Scientist: The target is a DUF222 domain-containing protein from Mycobacteriaceae, possibly just one domain of it, and the binder is a 79-residue minibinder.

Target sequence: MSTTARRPEPIGIDDDFELLEEQIAALKELARLDDVPEGRAYDFGIRWGAALAGRFRRLVHYSCLGVLDEPAERRFQSLCGDLRSVSELIERFDLARPRFTDTPSHPTLR

Starting design: MSFEEEDEMVEFLIDSHRELRAVARKNGGNEEVVKELQERFLKEFEEKYKDHEYFEEVKEIFKSSFKKFVRDLKKARRR

In silico complex, binder last:
């Protein structure tokens, strides 16, 4: 894709989507198990939190800038819906919460 | 920022968390031993990844998760 200069171009977003979709599926699977080994829960929580901090945050940023093409924007909105649909699981497992806006919680403080 | 560097950072965090958990279990949650090891990990993590865009966020994820683990370990062992 050749745009005129300087707009961020979304690179590698298919990998971001795949990883995040896999994390959501894994969360649902953990919720179905009666006995989750304690170490797996901690490992999953770190992978989940890192995926939100990096990969999901990048997708939110691209969506806010309007640089996702139509199929990618639809996939992003579906991902957001899936993340919202697992809110009770996120709370149950004490996981990092997704941030659906590009604005940080503390953009400027006196 | 390359996906390979991000994946390496996440695996470093997970491996470090596993090692800290193992040490904490062997020492009954002895805070001085665990604190010393955690300080060495955080120093190494900072040296390798301080310039990573998400450094502070994943550092806080690690610290919060480990603090919860230590509390859970102490509750499970006694009192």
């Amino acid at each position: 894709m050749s745009t005129t200069a300087r707009r961020p171009e979304p690179i590698g977003i298919d990998d971001d989507f795949e990883l995040l979709e896999e994390q959501i599926a894994a969360l649902k699977e953990l919720a179905r198990l009666d006995d989750v080994p304690e170490g797996r829960a901690y490992d999953f929580g770190i992978r989940w939190g890192a995926a939100l901090a990096g990969r999901f945050r990048r997708l939110v940023h691209y969506s806010c800038l309007g640089v996702l093409d139509e199929p990618a924007e639809r996939r992003f909105q579906s991902l957001c819906g899936d993340l919202r649909s697992v809110s009770e699981l996120i709370e149950r497992f004490d996981l990092a919460r997704p941030r659906f806006t590009d604005t940080p919680s503390h953009p400027t403080l006196r | 920022m390359s996906f390979e560097e991000e994946d390496e950072m996440v695996e470093f965090l997970i491996d470090s968390h596993r090692e800290l958990r193992a040490v904490a279990r062997k020492n009954g949650g002895n805070e001085e031993v665990v604190k010393e090891l955690q300080e060495r990990f955080l120093k190494e993590f900072e040296e390798k990844y301080k310039d990573h865009e998400y450094f502070e966020e994943v550092k806080e994820i690690f610290k919060s998760s480990f603090k919860k683990f230590v509390r859970d370990l102490k509750k499970a062992r006694r009192r």

How does the binder sit?

Colleague: All structures and changes in binding here are computed, not measured. The binder's first and third helices lie against a mostly helical surface. Along the first, Glu6, Asp7, Glu11, Arg18, Arg21 and Arg25 form salt bridges, while Ile14 and His17 cover the target's Ile46. The third reaches from the target's Gly54 to its Tyr42.

Scientist: The first trial is His17→Leu + Tyr54→Glu + Asp72→Glu. His17 touches the target's Tyr42 and Ile46, and Asp72 hydrogen-bonds to Tyr42. Tyr54 covers the target's Ala53, Gly54 and Arg57, with hydrogen bonds to Gly54's backbone and Arg58. How would binding shift?

Colleague: It would likely weaken, so the starting design remains the parent sequence, the best so far. Leu17 keeps its neighbors and Glu54 pairs with the target's Arg58, but Glu72 loses the hydrogen bond and Arg25 its salt bridge to the target's Glu38. Those losses may outweigh the gains.

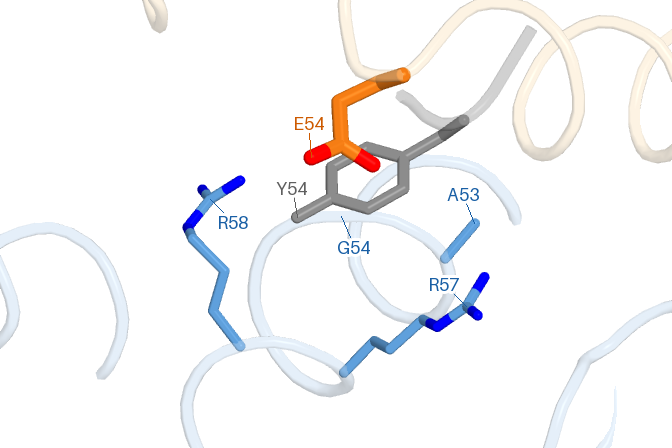
Tyr54→Glu beside the target's Ala53, Gly54, Arg57 and Arg58, with the old side chain gray, the new one orange and target residues blue. These views use one predicted model apiece and draw its polar contacts as dashes; some don't hold up in repeat predictions, and the text doesn't count them.

Scientist: Is Tyr54→Leu alone, at that same hydrogen-bonding position, likely to make the binder stickier?

Colleague: Yes, likely stickier, and this becomes the parent sequence. Leu54 rests only on the target's Gly54, with neither hydrogen bond. Glycine has no side chain and leaves backbone exposed, which a compact nonpolar residue may cover more comfortably than a ring.

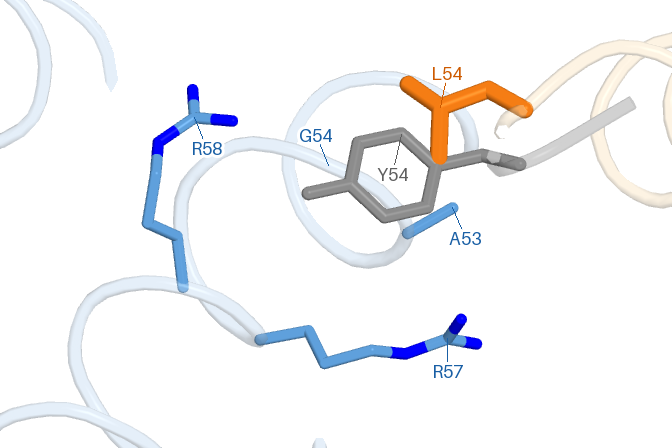
Tyr54→Leu near the target's Ala53, Gly54, Arg57 and Arg58.

Scientist: Glu56 has no steady contact with the target. Could Glu56→Lys give a tighter hold?

Colleague: No, the predicted hold stays similar, and the mutation is dropped. Lys56 also finds no partner, which probably explains why reversing the charge matters little.

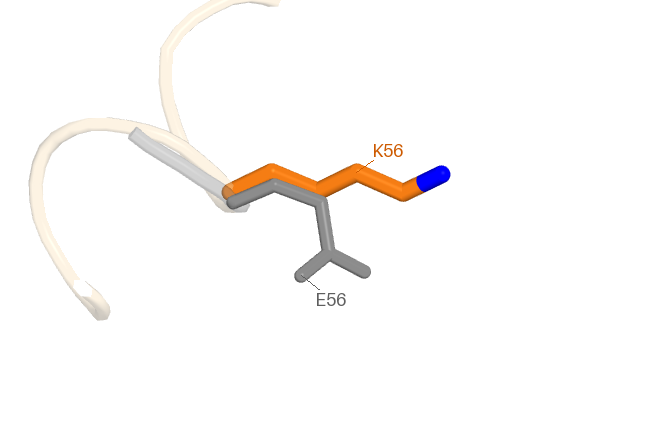
Glu56→Lys, with no target residue close enough to draw.

Scientist: Leu13 grazes the target's Ile46, loop residue Asn30 is off the interface, and Phe69 lies against the target's Glu38 and Tyr42. What would Leu13→Ile + Asn30→Asp + Phe69→Tyr do to binding?

Colleague: It would probably not shift, so the parent sequence stays. Ile13 meets Ile46 more fully, Asp30 stays clear and Tyr69 keeps the same neighbors. Salt bridges from the binder's Glu6 and Arg25 disappear, perhaps offsetting the added packing.

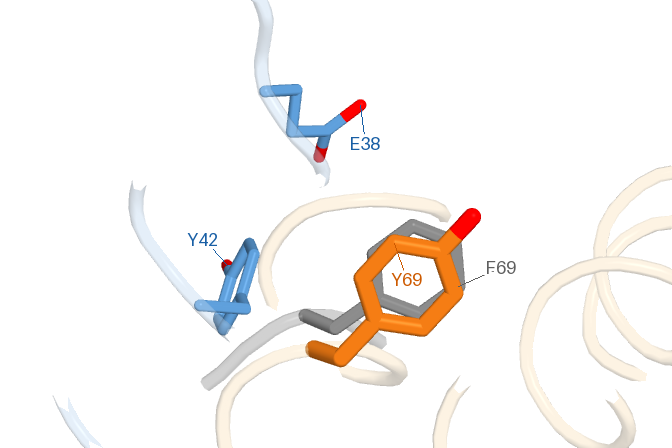
Phe69→Tyr beside the target's Glu38 and Tyr42.

Scientist: Glu11 pairs with the target's Arg47, Ile14 nestles among its Asp43, Ile46 and Arg47, and Ile61 covers its Gly49. Is Glu11→Gln + Ile14→Gly + Ile61→Val likely to make the binder stickier?

Colleague: No, likely far less sticky, and the set is discarded. Val61 touches Ile46 and Gly49, but Gln11 loses the salt bridge and Gly14 hardly reaches the target. Glycine probably leaves a central gap and may destabilize the helix, though its share of the loss is unknown.

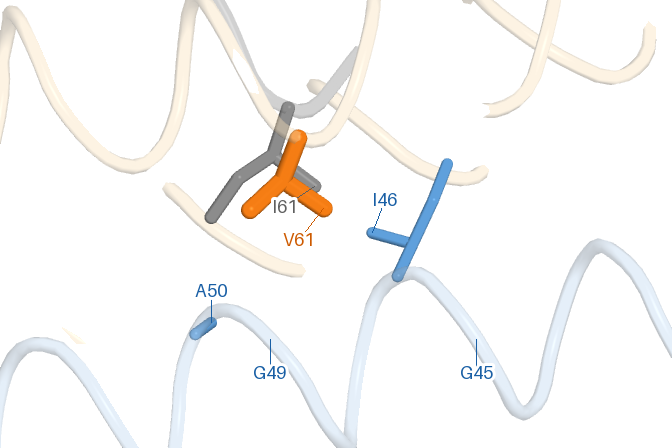
Ile61→Val near the target's Gly45, Ile46, Gly49 and Ala50.

Scientist: His17 rests on the target's Tyr42 and Ile46, Ser65 brushes both, and Phe69 also meets Tyr42. Could His17→Trp + Ser65→Phe + Phe69→Leu tighten the hold?

Colleague: No, the predicted hold is far looser, so none is kept. Trp17 and Phe65 both press against Tyr42 and Ile46, while Leu69 only skims Tyr42. The binder's Glu6, Val10 and Val58 lose contacts farther along, suggesting that two large rings wedge the surfaces apart.

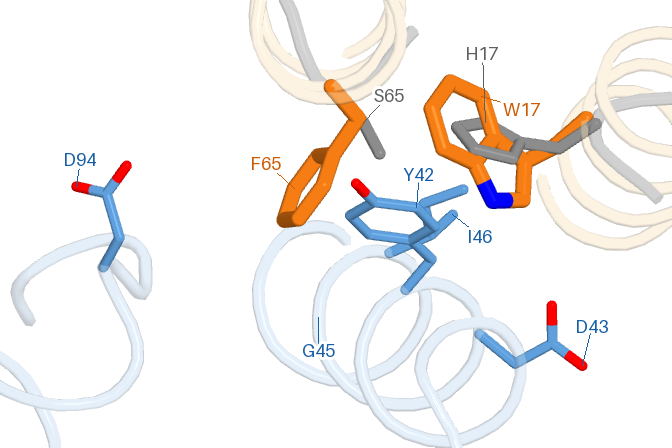
His17→Trp + Ser65→Phe around the target's Tyr42, Gly45 and Ile46.

Scientist: Leu37, in the binder's second helix, has no lasting target contact. How would binding shift with Leu37→Ala?

Colleague: It would probably stay level, and Leu37 remains. Ala37 is also off the interface, and the modelled fold seems to tolerate it.

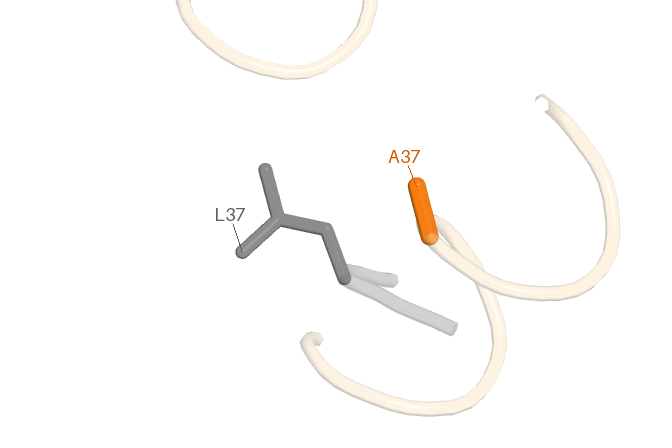
Leu37→Ala, with no target residue near enough to show.

Scientist: Met1 brushes the target's Ile11, Glu6 now pairs with its Arg55, and Leu54 covers its Gly54. Would Met1→Leu + Glu6→Asp + Leu54→Phe make the binder stickier?

Colleague: No, likely less sticky, so the parent sequence stands. Leu1 grazes the target's Arg58, and the shorter Asp6 reaches nothing. Phe54 spreads over the target's Ala53, Gly54 and Arg57, while the binder's Glu57 loses touch with Ala53. A ring may again fit less well than leucine, though this trial doesn't isolate it.

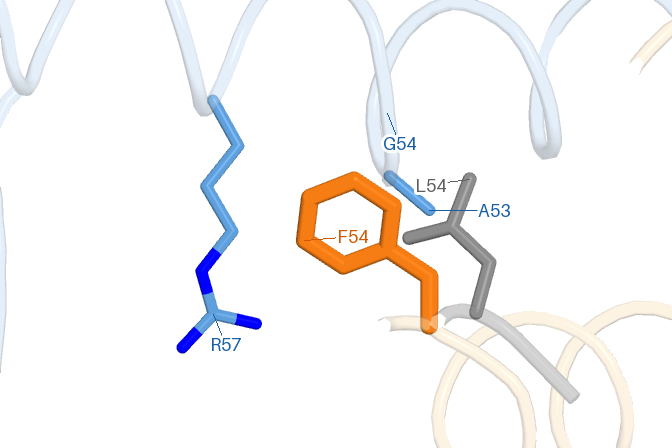
Leu54→Phe against the target's Ala53, Gly54 and Arg57.

Scientist: Arg18 and Arg21 both pair with the target's Asp43, Arg21 also touches its Tyr42, and Lys68 leans on its Asp94. Could Arg18→Tyr + Arg21→Glu + Lys68→Leu give a tighter hold?

Colleague: No, a far looser hold is predicted, and the set is rejected. The binder can't be placed reliably, so its new contacts are unknown. Removing three positive charges near acidic residues, and adding a negative one, plausibly spoils the electrostatic match.

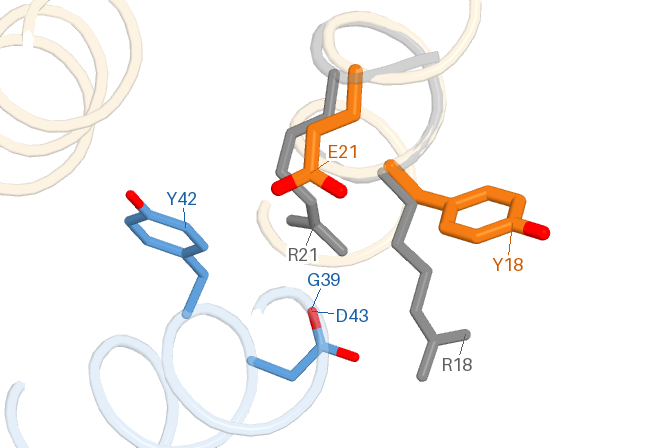
Arg21→Glu + Arg18→Tyr, laid onto the parent sequence's pose, near the target's Gly39, Tyr42 and Asp43.

Scientist: Arg18 pairs with the target's Asp43, Leu54 sits on its Gly54, and Glu57 touches its Ala53 and pairs with its Arg57. How would binding respond to Arg18→Tyr + Leu54→Pro + Glu57→Leu?

Colleague: It would likely weaken, and these are dropped. Tyr18 finds no partner and Leu57 keeps only Ala53, so both salt bridges go. Pro54 touches Ala53 and Gly54 but constrains the backbone. Any of these could contribute.

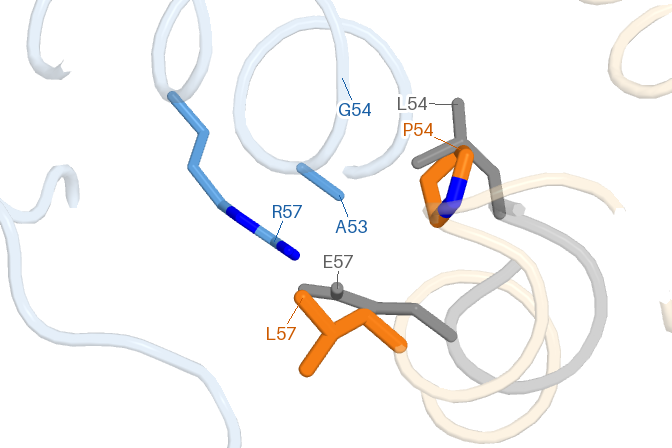
Leu54→Pro + Glu57→Leu beside the target's Ala53, Gly54 and Arg57.

Scientist: Ser65 only just reaches the target's Tyr42 and Ile46. Is Ser65→Asn likely to make the binder stickier?

Colleague: No, likely unchanged, so serine stays. Asn65 meets both more closely and hydrogen-bonds to Tyr42's backbone. That bond may merely repay the cost of taking a polar group out of water.

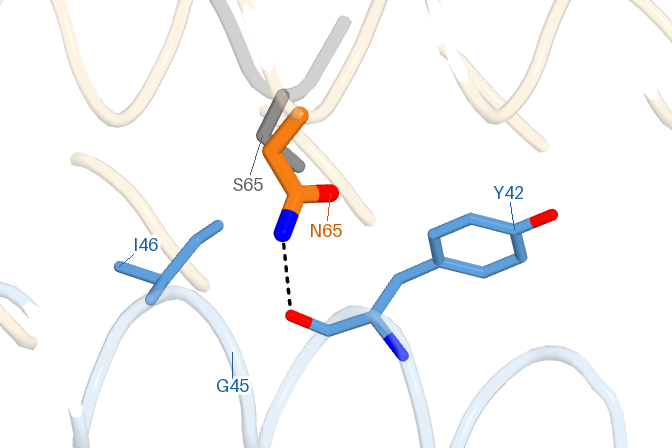
Ser65→Asn near the target's Tyr42, Gly45 and Ile46.

Scientist: Met1 skims the target's Ile11, Ile14 contacts its Asp43, Ile46 and Arg47, and Val58 lies on its Ala50. Could Met1→Ser + Ile14→Val + Val58→Leu tighten the hold?

Colleague: Yes, a tighter hold is predicted, making this the parent sequence. Ser1 is free of the target, Val14 keeps the same neighbors, and Leu58 stays on Ala50, now joined by the binder's Val10. Packing around that small alanine may improve, but no single mutation can be credited.

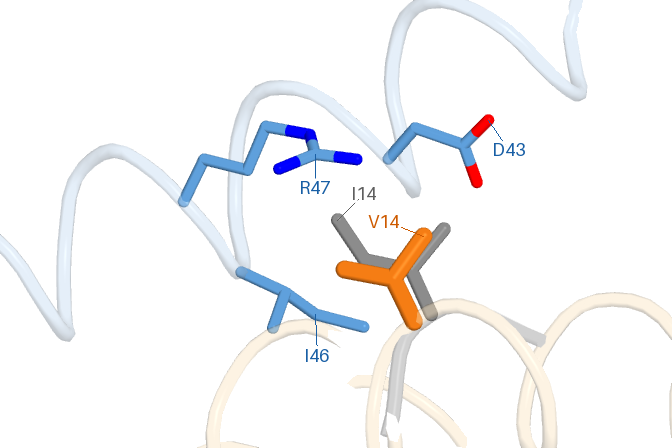
Ile14→Val among the target's Asp43, Ile46 and Arg47.

Scientist: Glu6 now pairs with the target's Arg58, Arg18 with its Asp43, and Leu58 covers its Ala50. What would Glu6→Met + Arg18→Ala + Leu58→Glu do to binding?

Colleague: It would likely weaken, so none carries forward. Met6 touches the target's Gly54, which the binder's Leu54 leaves, and Ala18 touches nothing. Glu58 puts a charge against nonpolar Ala50, probably a poor match, and both salt bridges are gone.

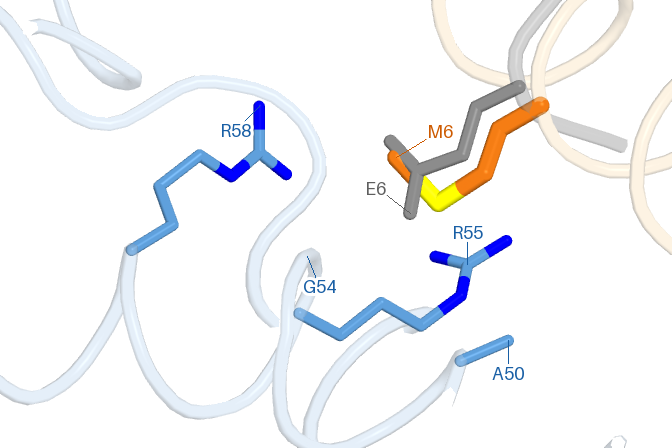
Glu6→Met near the target's Ala50, Gly54, Arg55 and Arg58.

Scientist: Phe69 rests against the target's Tyr42. Is Phe69→Tyr by itself likely to make the binder stickier?

Colleague: No, likely unchanged, and phenylalanine stays. Tyr69 keeps Tyr42 and also reaches the target's Glu38. The shared ring probably does the work, with little from the hydroxyl.

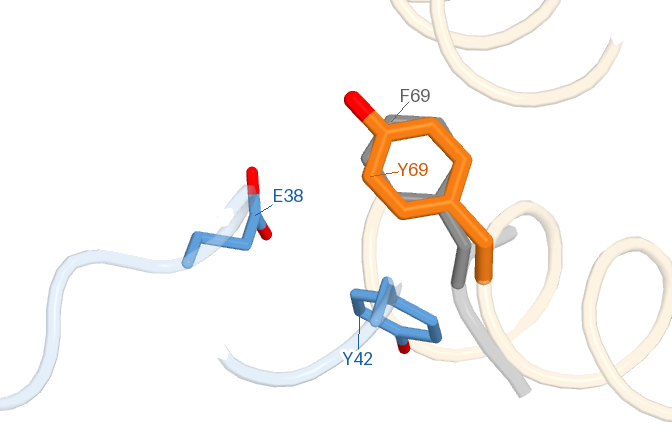
Phe69→Tyr next to the target's Glu38 and Tyr42.

Scientist: Phe3 touches the target's Gly12 and Arg58, while Ala22 and Glu56 make no steady contact. Could Phe3→Tyr + Ala22→Lys + Glu56→Lys give a tighter hold?

Colleague: No, the modelled hold stays similar, so the parent sequence stands. Tyr3 hydrogen-bonds to the target's Asp16 and lies along its Arg55 and Arg58, leaving Gly12, apparently an even trade. Neither lysine engages the target.

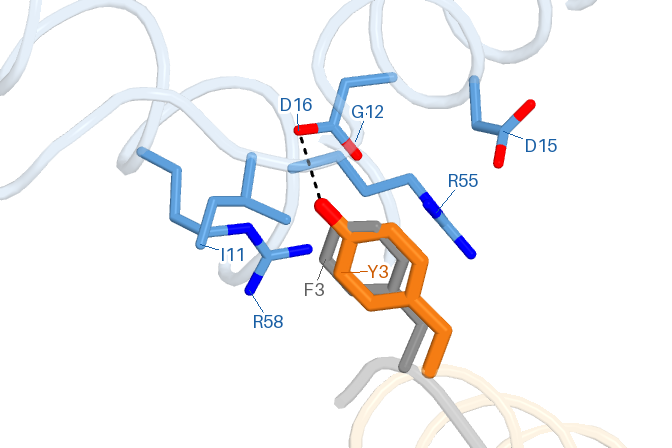
Phe3→Tyr near the target's Gly12, Asp16, Arg55 and Arg58.

Scientist: Phe3 and Glu6 both meet the target's Arg58, and Glu57 pairs with its Arg57. How would binding shift with Phe3→Ile + Glu6→Arg + Glu57→Asp?

Colleague: It would likely weaken, and the set is discarded. Asp57 keeps its salt bridge, but Ile3 loses contact. Arg6 pairs with the target's Asp16 and hydrogen-bonds to its Gly54 backbone, yet sits beside its Arg55 and Arg58. That repulsion and the missing ring are plausible causes.

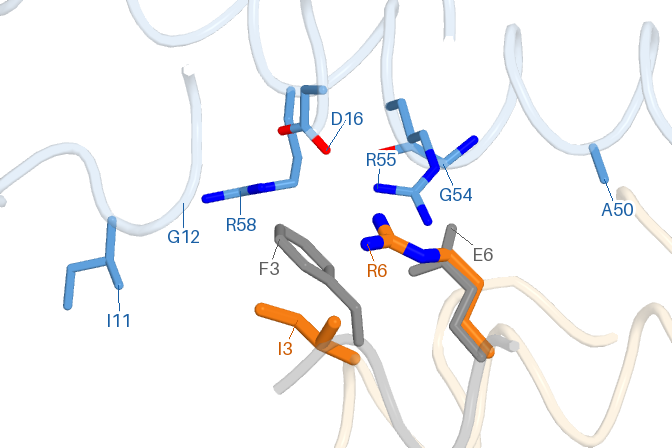
Glu6→Arg + Phe3→Ile near the target's Gly12, Asp16, Gly54, Arg55 and Arg58.

Scientist: Glu6 pairs with the target's Arg58, Val14 sits among its Asp43, Ile46 and Arg47, and Ser65 grazes its Tyr42 and Ile46. Would Glu6→Ala + Val14→Ile + Ser65→Glu make the binder stickier?

Colleague: No, likely unchanged, so none is adopted. Ala6 loses the salt bridge, Ile14 keeps the same neighbors, and Glu65 meets the target's Gly45 and Ile46. Unless the changes cancel, Glu6's bridge seems dispensable and position 14 accepts either branched residue.

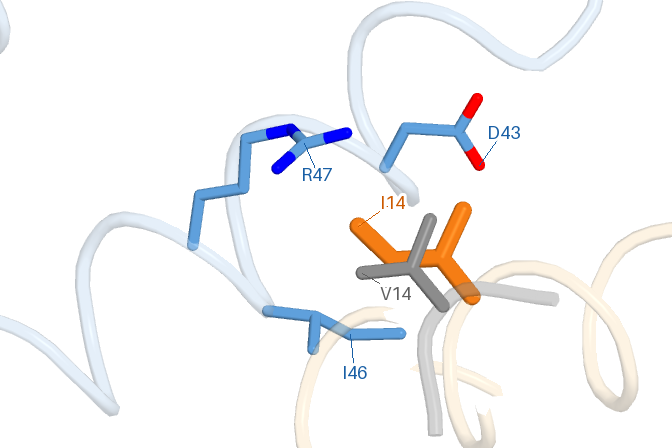
Val14→Ile among the target's Asp43, Ile46 and Arg47.

Scientist: Glu56 still has no partner on the target. Could Glu56→Lys tighten this parent sequence's hold?

Colleague: No, the predicted hold stays similar, and Glu56 remains. Lysine again makes no steady contact, so the target seems indifferent to this charge.

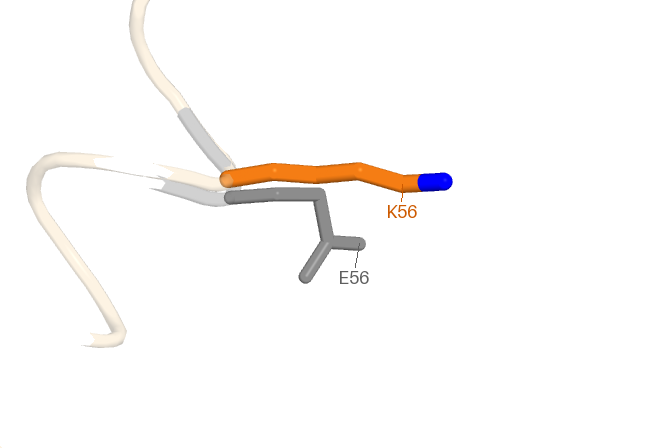
Glu56→Lys, with no target residue within drawing range.

Scientist: Which design comes out best overall?

Colleague: The one carrying Met1→Ser + Ile14→Val + Tyr54→Leu + Val58→Leu. It is predicted to bind far better than the starting design, and its interface is modelled with confidence.

Final design: SSFEEEDEMVEFLVDSHRELRAVARKNGGNEEVVKELQERFLKEFEEKYKDHELFEELKEIFKSSFKKFVRDLKKARRR

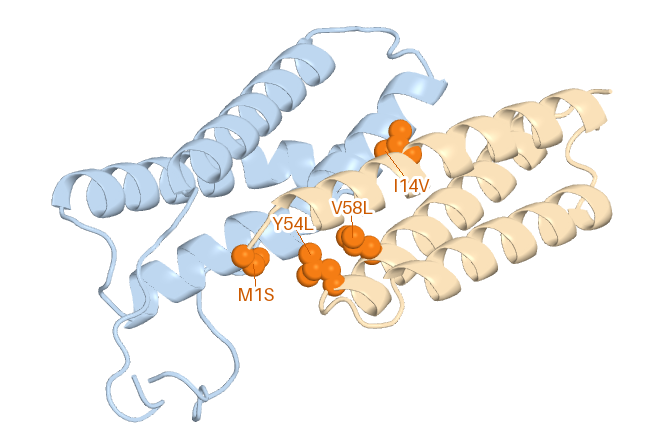
The final complex, with the target pale blue, the binder pale orange and side chains that differ from the start as orange spheres.

Scientist: So what does this target want from a binder?

Colleague: The predictions favor modest nonpolar side chains along the middle: valine or isoleucine at binder position 14 over the target's Ile46, Val10 and Leu58 over its Ala50, Ile61 over its Gly49, and Leu54 over its Gly54. Only Leu54 shows a predicted gain in isolation. Phenylalanine or tyrosine suits positions 3 and 69, beside the target's Arg58 and Tyr42 respectively, and His17 stays against Tyr42 and Ile46.

Around these, they favor complementary charges: the binder's Arg18 and Arg21 at the target's Asp43, Arg25 at its Glu38, and Asp7, Glu11 and Glu57 at its Arg55, Arg47 and Arg57.

The things to avoid, inferred mostly from combined mutations, are stripping the arginines from Asp43, glycine at binder position 14, large rings at both 17 and 65, a charge against the target's Ala50, and a positive residue beside its Arg55 and Arg58. Extra hydrogen bonds alone bring no dependable gain in predicted binding.